# Nanobody mutations against a Spirosoma CHAP domain protein

A tryptophan on one of the target's strands is the most distinctive residue of this site, which also takes in a helix bearing an arginine and neighbouring glutamines, and the adjoining loops. The target is a CHAP domain-containing protein from Spirosoma, and its sequence here may be a single domain. The binder is a nanobody.

Target: MALFCRVLAQLLIIHTLAYGQAPRIGERRAVVAVAQQYIGVRETGENRGEPYRLFIQPYGYGPGTMWCGLFLHHCYTQAVIKHGVKGAALAANWGLPAKTIISRWGRQVAKRPPLAGDVALYRFGQSRICHVELILNWPSDEDYFWVIGGNTSNPANAKEEGVFAKRRLKKDCLVVNRIDFFN

Starting nanobody: QVQLVESGGGLVQAGGSLTLSCVASGRTFSEYTFGWFRQAPGKEREFVAAILWVLDITNYADSVKGRFTISRDDAKNTVYLQMNSLKPEETAVYYCAAAKNGGLIRYGRSSLYWGQGTQVTVSS

Predicted complex (target, then binder):
């Protein structure tokens, strides 16, 4: 009885500490939970159809607007989290030097690794940031991590664009924190 | 490439509890999001709950929040739906569903793997 209870208590403490060590874990999980609801939403043309109704029009933008940043804006807004981005439709505006976790060329510049709810930013070989996605994890022993992104191709059918979960290479992105303001 | 087998359905009194199980078979089941849907006679199939493969993040239909709990045990390749405080209007066939690398979709549409369904009957 006593040994079994101590083992259970130790397992619970370890589990609680792992979850409780992530800054604002409840908010991070809430943003991801919003994003999850939209996986598989697809365009029916260039930036038209269900993504326009869900992610573009409600925020005051017109048909044809690129919406990867607006998808993130939607996820944060529905989770009631202020991300501080002005002009969220433009992917490059999601960058924030003071809150950078992974800098250009994959260098970690913050004391902690990326966490769920942080933002991945991509140049894809261009001179400026052109795409953004919501981070789900950052495994310490792998070169890849999971994201949910909008205005991106379906990994199962490259002709489709919409909201999808994808694996990305860590070295291909920058990471910023848009949740943990003010330390 | 995943097969889903539900169990645990049956007859239960209103206010009672029931646990549904869904056993998944396949080599890459750890990359699947799992969920539960239900379909009452003459109605469209509706979303009940989902659990993401990363961080075990859960989503619930508003009608079941606080009463139903989805969970997964990767060691047993099993997804559970604990249903408490059941109501007669929750009588339906309950289906397990899976999506590889995707969401079991509240809003979007994905190619889903479906189980055969298990009948839940809630008597008043």
């Amino acid at each position: 009885m006593a040994l079994f209870c101590r083992v259970l208590a130790q397992l619970l403490i370890i589990h609680t500490l792992a979850y409780g060590q992530a800054p604002r874990i409840g908010e991070r999980r809430a943003v991801v939970a919003v994003a999850q609801q939209y996986i598989g939403v697809r365009e029916t043309g260039e930036n038209r159809g269900e993504p326009y109704r869900l992610f573009i029009q409600p925020y005051g933008y017109g048909p044809g607007t690129m919406w990867c940043g607006l998808f993130l804006h939607h996820c944060y807004t529905q989770a009631v989290i202020k991300h501080g981005v002005k002009g969220a439709a433009l992917a490059a505006n999601w960058g924030l030097p003071a809150k950078t976790i992974i800098s250009r060329w994959g260098r970690q510049v913050a004391k902690r690794p990326p966490l769920a709810g942080d933002v991945a930013l991509y140049r894809f070989g261009q001179s400026r940031i052109c795409h953004v996605e919501l981070i789900l994890n950052w495994p310490s022993d792998e070169d890849y991590f999971w994201v949910i992104g909008g205005n991106t191709s379906n990994p199962a059918n490259a002709k489709e664009e919409g909201v999808f979960a994808k694996r990305r290479l860590k070295k291909d992105c920058l990471v910023v924190n848009r949740i943990d303001f003010f330390n | 490439q995943v097969q889903l087998v539900e169990s645990g359905g049956g007859l239960v009194q209103a206010g009672g509890s029931l646990t549904l199980s869904c056993v998944a078979s396949g080599r890459t089941f750890s990359e699947y999001t799992f969920g539960w849907f239900r379909q009452a006679p003459g109605k469209e199939r509706e979303f009940v709950a989902a659990i993401l493969w990363v961080l075990d993040i859960t989503n619930y239909a508003d009608s079941v929040k606080g009463r139903f709990t989805i969970s997964r045990d990767d060691a047993k390749n099993t997804v559970y739906l604990q249903m408490n405080s059941l109501k007669p209007e929750e009588t339906a066939v309950y289906y397990c569903a899976a999506a590889k690398n995707g969401g079991l979709i509240r809003y979007g549409r994905s190619s889903l793997y479906w189980g055969q369904g298990t009948q839940v009957t809630v008597s008043s």

Every structure and binding outcome here was computed, and nothing was measured. Numbering runs sequentially along each chain and follows no antibody scheme.

In the starting model, the nanobody's CDR2 loop reached from target Arg29 to target Trp146, while CDR3 lay mainly along target Gln37 to Arg42. Each variant was built on the running best, initially the starting design, and compared with it.

## 1. Asparagine 59 to proline

Mutating asparagine 59 to proline in CDR2 was predicted to be very harmful. The asparagine had hydrogen-bonded to target Gln36 and Gln37, and the variant could not be placed reliably on the target. Proline has no side-chain amide and restricts the backbone, either of which may have mattered. The mutation was dropped.

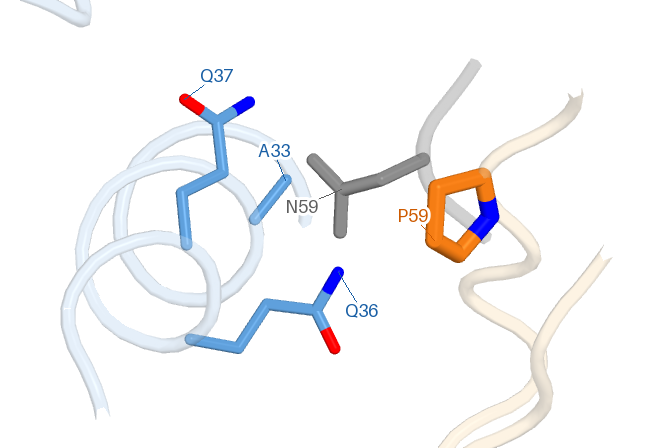
Asparagine 59 to proline beside target Ala33, Gln36 and Gln37, with the old side chain gray, the new one orange and target residues blue. Dashes in these pictures mark polar contacts in a single prediction; only those that persist from model to model count as bonds in the text.

## 2. Glycine 103 to tyrosine, tyrosine 107 to lysine

With glycine 103 changed to tyrosine and tyrosine 107 to lysine, both in CDR3, the variant ranked far lower. Gly103 had only grazed target Gln36 and Ile39. Tyr107 had rested against target Gln37 and Tyr38, sharing a backbone hydrogen bond with the former. No dependable complex emerged, so crowding at 103 could not be distinguished from a poor fit at 107. Neither mutation was kept.

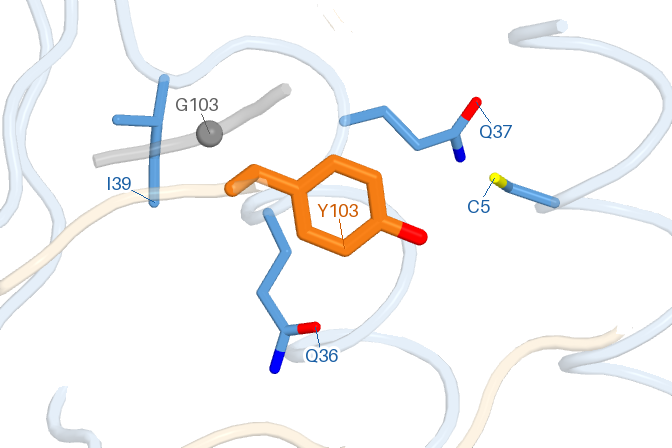
Glycine 103 to tyrosine near target Cys5, Gln36, Gln37 and Ile39.

## 3. Tryptophan 53 to phenylalanine, valine 54 to isoleucine

Changing tryptophan 53 to phenylalanine and valine 54 to isoleucine was predicted to strengthen binding. These CDR2 positions kept their partners: target Trp146 and Ala165 for 53, and target Leu136, Asn137 and Trp146 for 54. A smaller ring beside a longer aliphatic chain may have fitted this largely hydrophobic patch more closely, although neither mutation was tested alone. The variant became the running best.

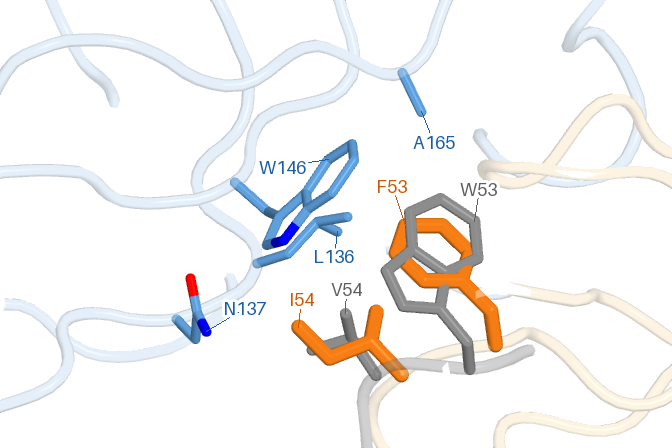
Tryptophan 53 to phenylalanine and valine 54 to isoleucine with target Leu136, Asn137, Trp146 and Ala165.

## 4. Serine 110 to phenylalanine

Serine 110 to phenylalanine, in CDR3, was predicted to be harmless but of no benefit. The serine had brushed target Ile39, and the ring packed against it. Added hydrophobic contact at this spot apparently counted for little, and the running best retained serine.

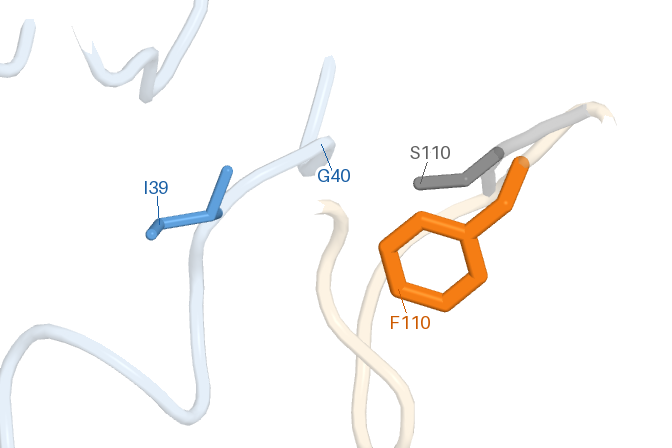
Serine 110 to phenylalanine next to target Ile39 and Gly40.

## 5. Isoleucine 57 to leucine

The variant taking isoleucine 57 to leucine was expected to be a much weaker binder. In CDR2, Ile57 had lain against Arg29, Val32 and Ala33 of the target helix, whereas leucine missed Ala33. Binder Leu55 also lost its packing with target Val32, and the backbone of binder Asp56 lost a hydrogen bond to target Arg29. The two side chains differ only in where they branch, suggesting that exact shape helped seat the loop. Isoleucine stayed.

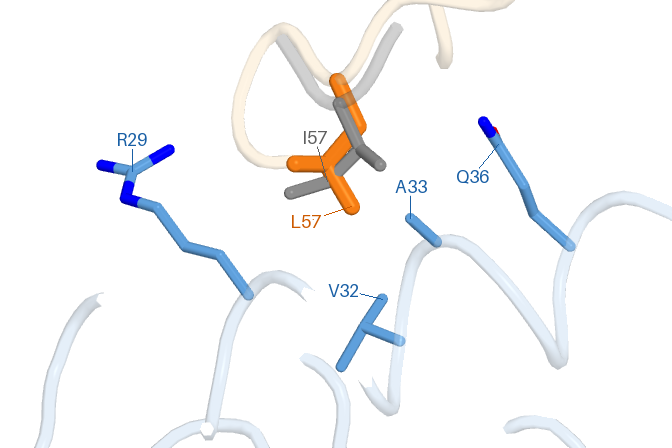
Isoleucine 57 to leucine against target Arg29, Val32, Ala33 and Gln36.

## 6. Mutations at 56, 57, 106 and 107

Aspartate 56 to glutamate, isoleucine 57 to valine, arginine 106 to proline and tyrosine 107 to histidine together proved far inferior by the score. In CDR2, Asp56 and Ile57 had engaged the helix around target Arg29. In CDR3, Arg106 and Tyr107 had both lain against target Gln37. The variant's placement was uncertain, and with both loops altered, no single cause could be identified. All were discarded.

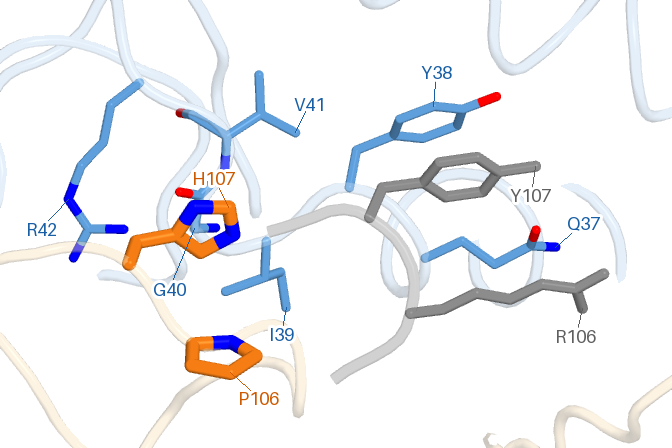
Arginine 106 to proline and tyrosine 107 to histidine, with the variant laid onto the earlier pose, along target Gln37 to Arg42.

## 7. Leucine 104 to lysine

Replacing leucine 104 with lysine was predicted to weaken binding severely. This CDR3 leucine had made no consistent contact with the target, yet the variant yielded no trustworthy complex. The contacts did not explain the result, though the leucine may have supported the loop's own shape. It was retained.

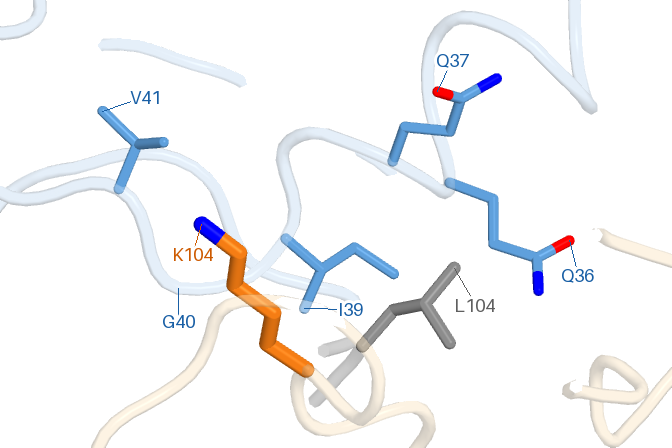
Leucine 104 to lysine near target Gln36, Gln37, Ile39, Gly40 and Val41.

## 8. Mutations at 50, 55, 104 and 109

A variant combining alanine 50 to tyrosine, leucine 55 to valine, leucine 104 to methionine and arginine 109 to lysine ranked lower. In CDR2, Tyr50 gained packing and a hydrogen bond with target Gln36. Val55, however, only skimmed target Val32 and Leu136, where leucine had packed, and the backbone hydrogen bond to target Arg29 disappeared.

In CDR3, Met104 had no stable target partner, like the leucine before it. Lys109 gave up the arginine's backbone hydrogen bonds to target Gly40 and Arg42 and its salt bridge with target Glu50. The losses seemed to outweigh the gains, which included binder Glu31 meeting target Trp146 and binder Phe53 meeting target Leu136. None of the mutations was carried forward.

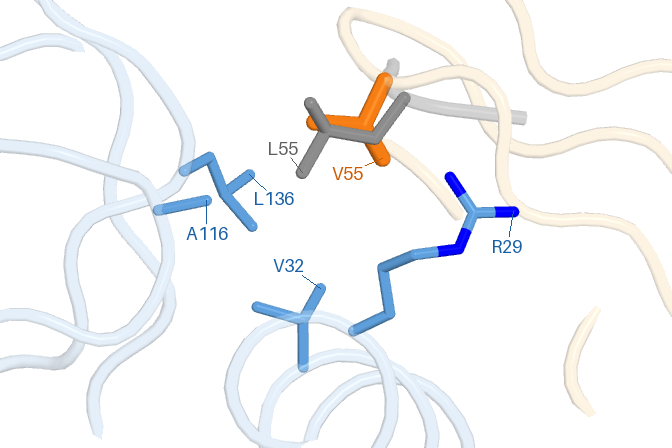
Leucine 55 to valine among target Arg29, Val32, Ala116 and Leu136.

## 9. Leucine 52 to glutamine

Leucine 52 to glutamine, in CDR2, was predicted to be harmful. Both side chains packed against target Gln36, but with glutamine the backbone of binder Asp56 lost its hydrogen bond to target Arg29. A polar amide probably suited the nearby hydrophobic target residues poorly. The running best was unchanged.

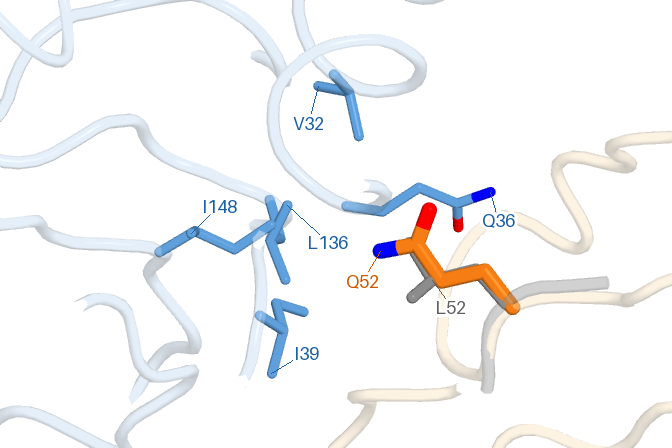
Leucine 52 to glutamine with target Val32, Gln36, Ile39, Leu136 and Ile148.

## 10. Leucine 52 to phenylalanine

Leucine 52 to phenylalanine gave what was expected to be a much stronger binder. Leucine had packed only against target Gln36, while the ring also reached target Ile39, Leu136 and Ile148, apparently filling a hydrophobic hollow. Binder Ile57 lost contact with target Val32, and the bond from binder Asp56 to target Arg29 vanished again, so its loss alone was unlikely to explain the glutamine result. This variant became the running best.

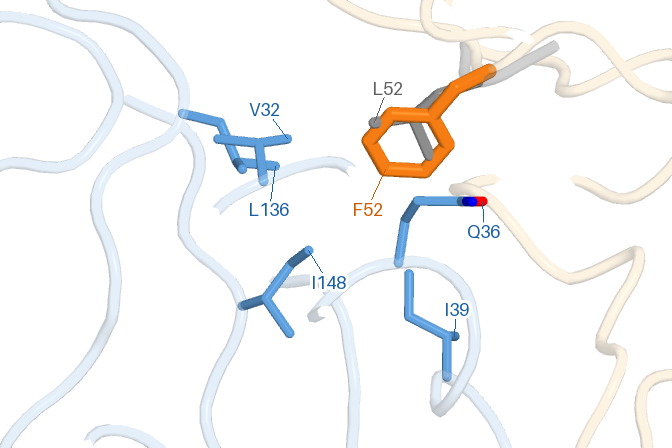
Leucine 52 to phenylalanine with target Val32, Gln36, Ile39, Leu136 and Ile148.

## 11. Phenylalanine 53 to tyrosine, isoleucine 57 to proline

Pairing phenylalanine 53 to tyrosine with isoleucine 57 to proline was predicted to weaken binding greatly. Phe53 had contacted target Trp146 and Ala165, and Ile57 had contacted target Arg29 and Ala33. The modelling found no convincing arrangement for the variant. Proline was a plausible cause, given the earlier sensitivity at 57, but the added hydroxyl at 53 could not be excluded. Both mutations were dropped.

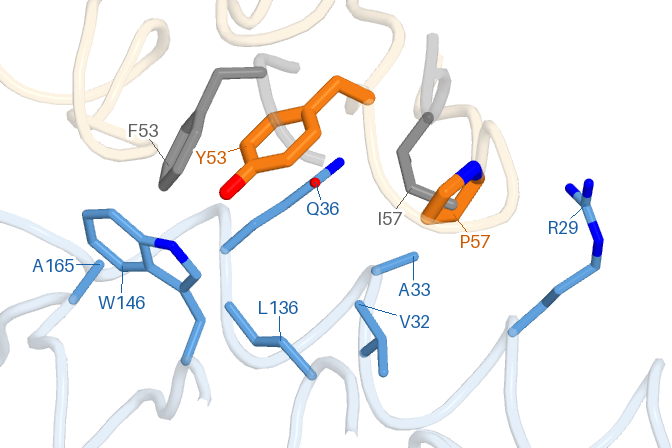
Phenylalanine 53 to tyrosine and isoleucine 57 to proline with target Arg29, Val32, Ala33, Gln36, Leu136, Trp146 and Ala165.

## 12. Asparagine 59 to isoleucine

Asparagine 59 to isoleucine was inferior by the score. By now the asparagine touched target Gln36 and Gln37 only lightly, and isoleucine added packing against Gln37, so the contacts offered no clear explanation. As with proline, a nonpolar residue may have been a poor neighbour for the target's amides. Asparagine stayed.

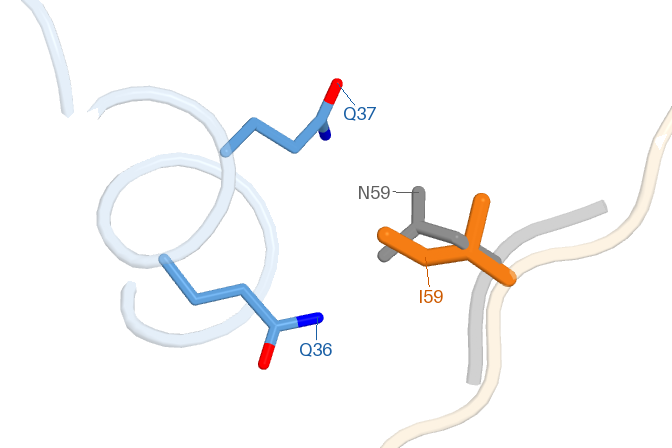
Asparagine 59 to isoleucine beside target Gln36 and Gln37.

## 13. Isoleucine 54 to phenylalanine, serine 110 to tyrosine

Mutating isoleucine 54 to phenylalanine and serine 110 to tyrosine produced a lower-ranking variant. Phe54 kept the contacts with target Leu136 and Trp146 and added target Asn137. Tyr110, like serine, merely grazed target Ile39 and Gly40. Since a ring at 110 had been tolerated earlier, excess bulk at 54 seemed the likelier cause, but it was not isolated. Neither mutation was kept.

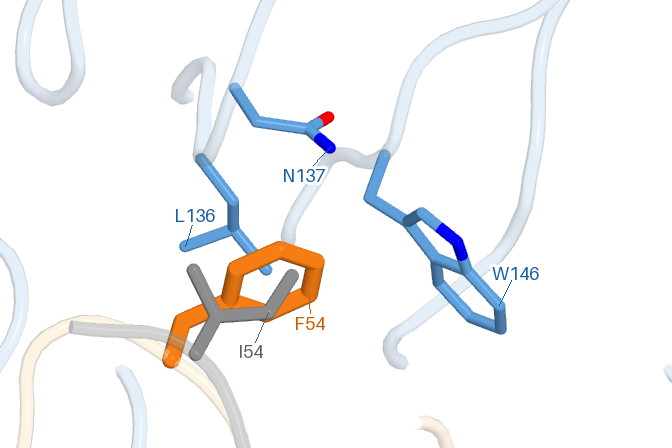
Isoleucine 54 to phenylalanine against target Leu136, Asn137 and Trp146.

## 14. Glycine 108 to asparagine

Glycine 108 to asparagine, in CDR3, was predicted to be helpful. Neither residue made more than glancing contact, but their neighbours changed partners. Binder Tyr107 traded packing with target Gln37 for Gly40 and Val41, and binder Arg109 lost its backbone hydrogen bonds to target Gly40 and Arg42. Replacing a flexible glycine may have favored a different loop conformation, though the contacts did not show why that ranked higher. The variant became the running best.

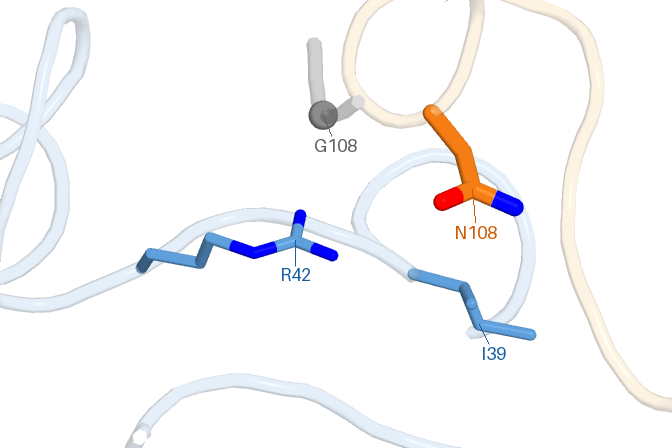
Glycine 108 to asparagine, with the old binder laid onto the new pose, near target Ile39 and Arg42.

## 15. Mutations at 52, 101, 107 and 112

Phenylalanine 52 to leucine, asparagine 101 to tyrosine, tyrosine 107 to glycine and leucine 112 to tyrosine were together superior by the score. Back at leucine, position 52 packed only against target Gln36. Gly107 gave up the tyrosine's packing with target Tyr38, Gly40, Val41, Asn47 and Glu50, along with a backbone hydrogen bond to target Arg42. Position 112 made no lasting contact before or after.

Tyr101 took over the asparagine's contact with target Trp146, offering it an aromatic partner. Binder Leu55 gained packing with target Leu136, binder Asp56 regained its bond to target Arg29, and binder Asn59 hydrogen-bonded to the backbone of target Ala33. Binder Glu31 and Leu55 lost target Trp146 and Ala116, respectively. CDR2 may have settled more favorably on the helix, but no mutation could be credited individually. All were carried forward.

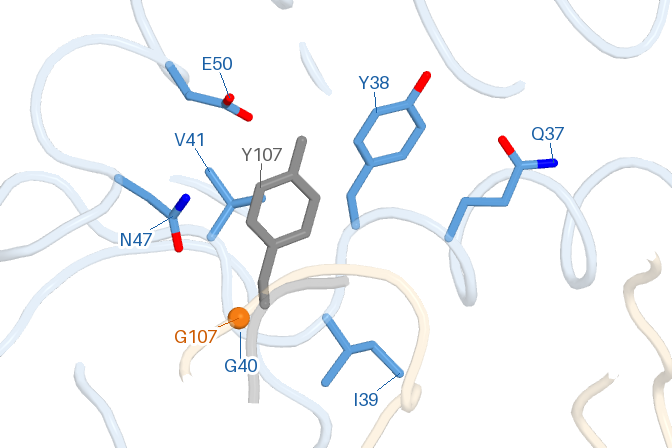
Tyrosine 107 to glycine with target Gln37, Tyr38, Ile39, Gly40, Val41, Asn47 and Glu50.

## The best design

The variant from trial 15 was the overall best. It ranked far higher than the start, and its interface was predicted with confidence. It differed from the start by Phe53, Ile54, Tyr101, Gly107, Asn108 and Tyr112.

Final nanobody: QVQLVESGGGLVQAGGSLTLSCVASGRTFSEYTFGWFRQAPGKEREFVAAILFILDITNYADSVKGRFTISRDDAKNTVYLQMNSLKPEETAVYYCAAAKYGGLIRGNRSSYYWGQGTQVTVSS

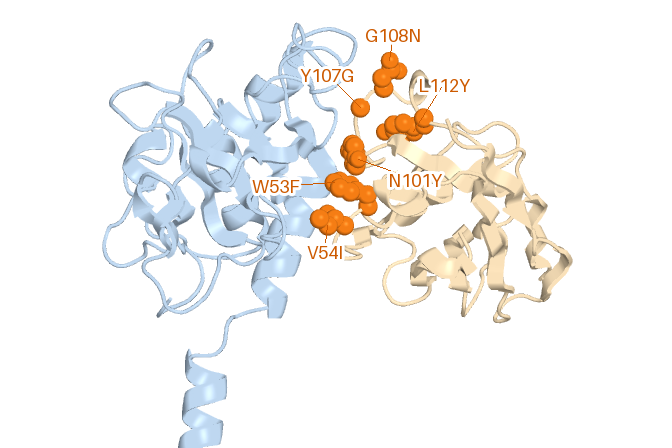
The final complex, with the target pale blue, the binder pale orange and side chains that differ from the start as orange spheres.

## What this target wants from a binder

The predictions favored hydrophobic side chains around target Trp146 and Leu136: phenylalanine at binder position 53, isoleucine at 54 and leucine at 55, joined in the best design by tyrosine at 101. Position 52 also favored a nonpolar residue. Phenylalanine there was a large gain on its own, although the best design carried leucine.

Along the target helix, the predictions favored isoleucine at binder position 57 against Arg29, Val32 and Ala33, and asparagine at 59 facing Gln36 and Gln37. The backbone of binder Leu55 and Asp56 supplied hydrogen bonds to target Arg29.

CDR3 contacts were more changeable, and asparagine was favored over glycine at 108. In the final model, binder Gly103 made a backbone hydrogen bond to target Gln36, and binder Ile105 packed against target Gln37. Binder Arg106 lay on target Tyr38 and Val41, its positive charge paired with target Glu50.

The single mutations argued for avoiding glutamine at binder position 52, leucine at 57, proline or isoleucine at 59, and lysine at 104. Added contact was not enough by itself, as phenylalanine at 110 and isoleucine at 59 both gained packing without any predicted gain in binding.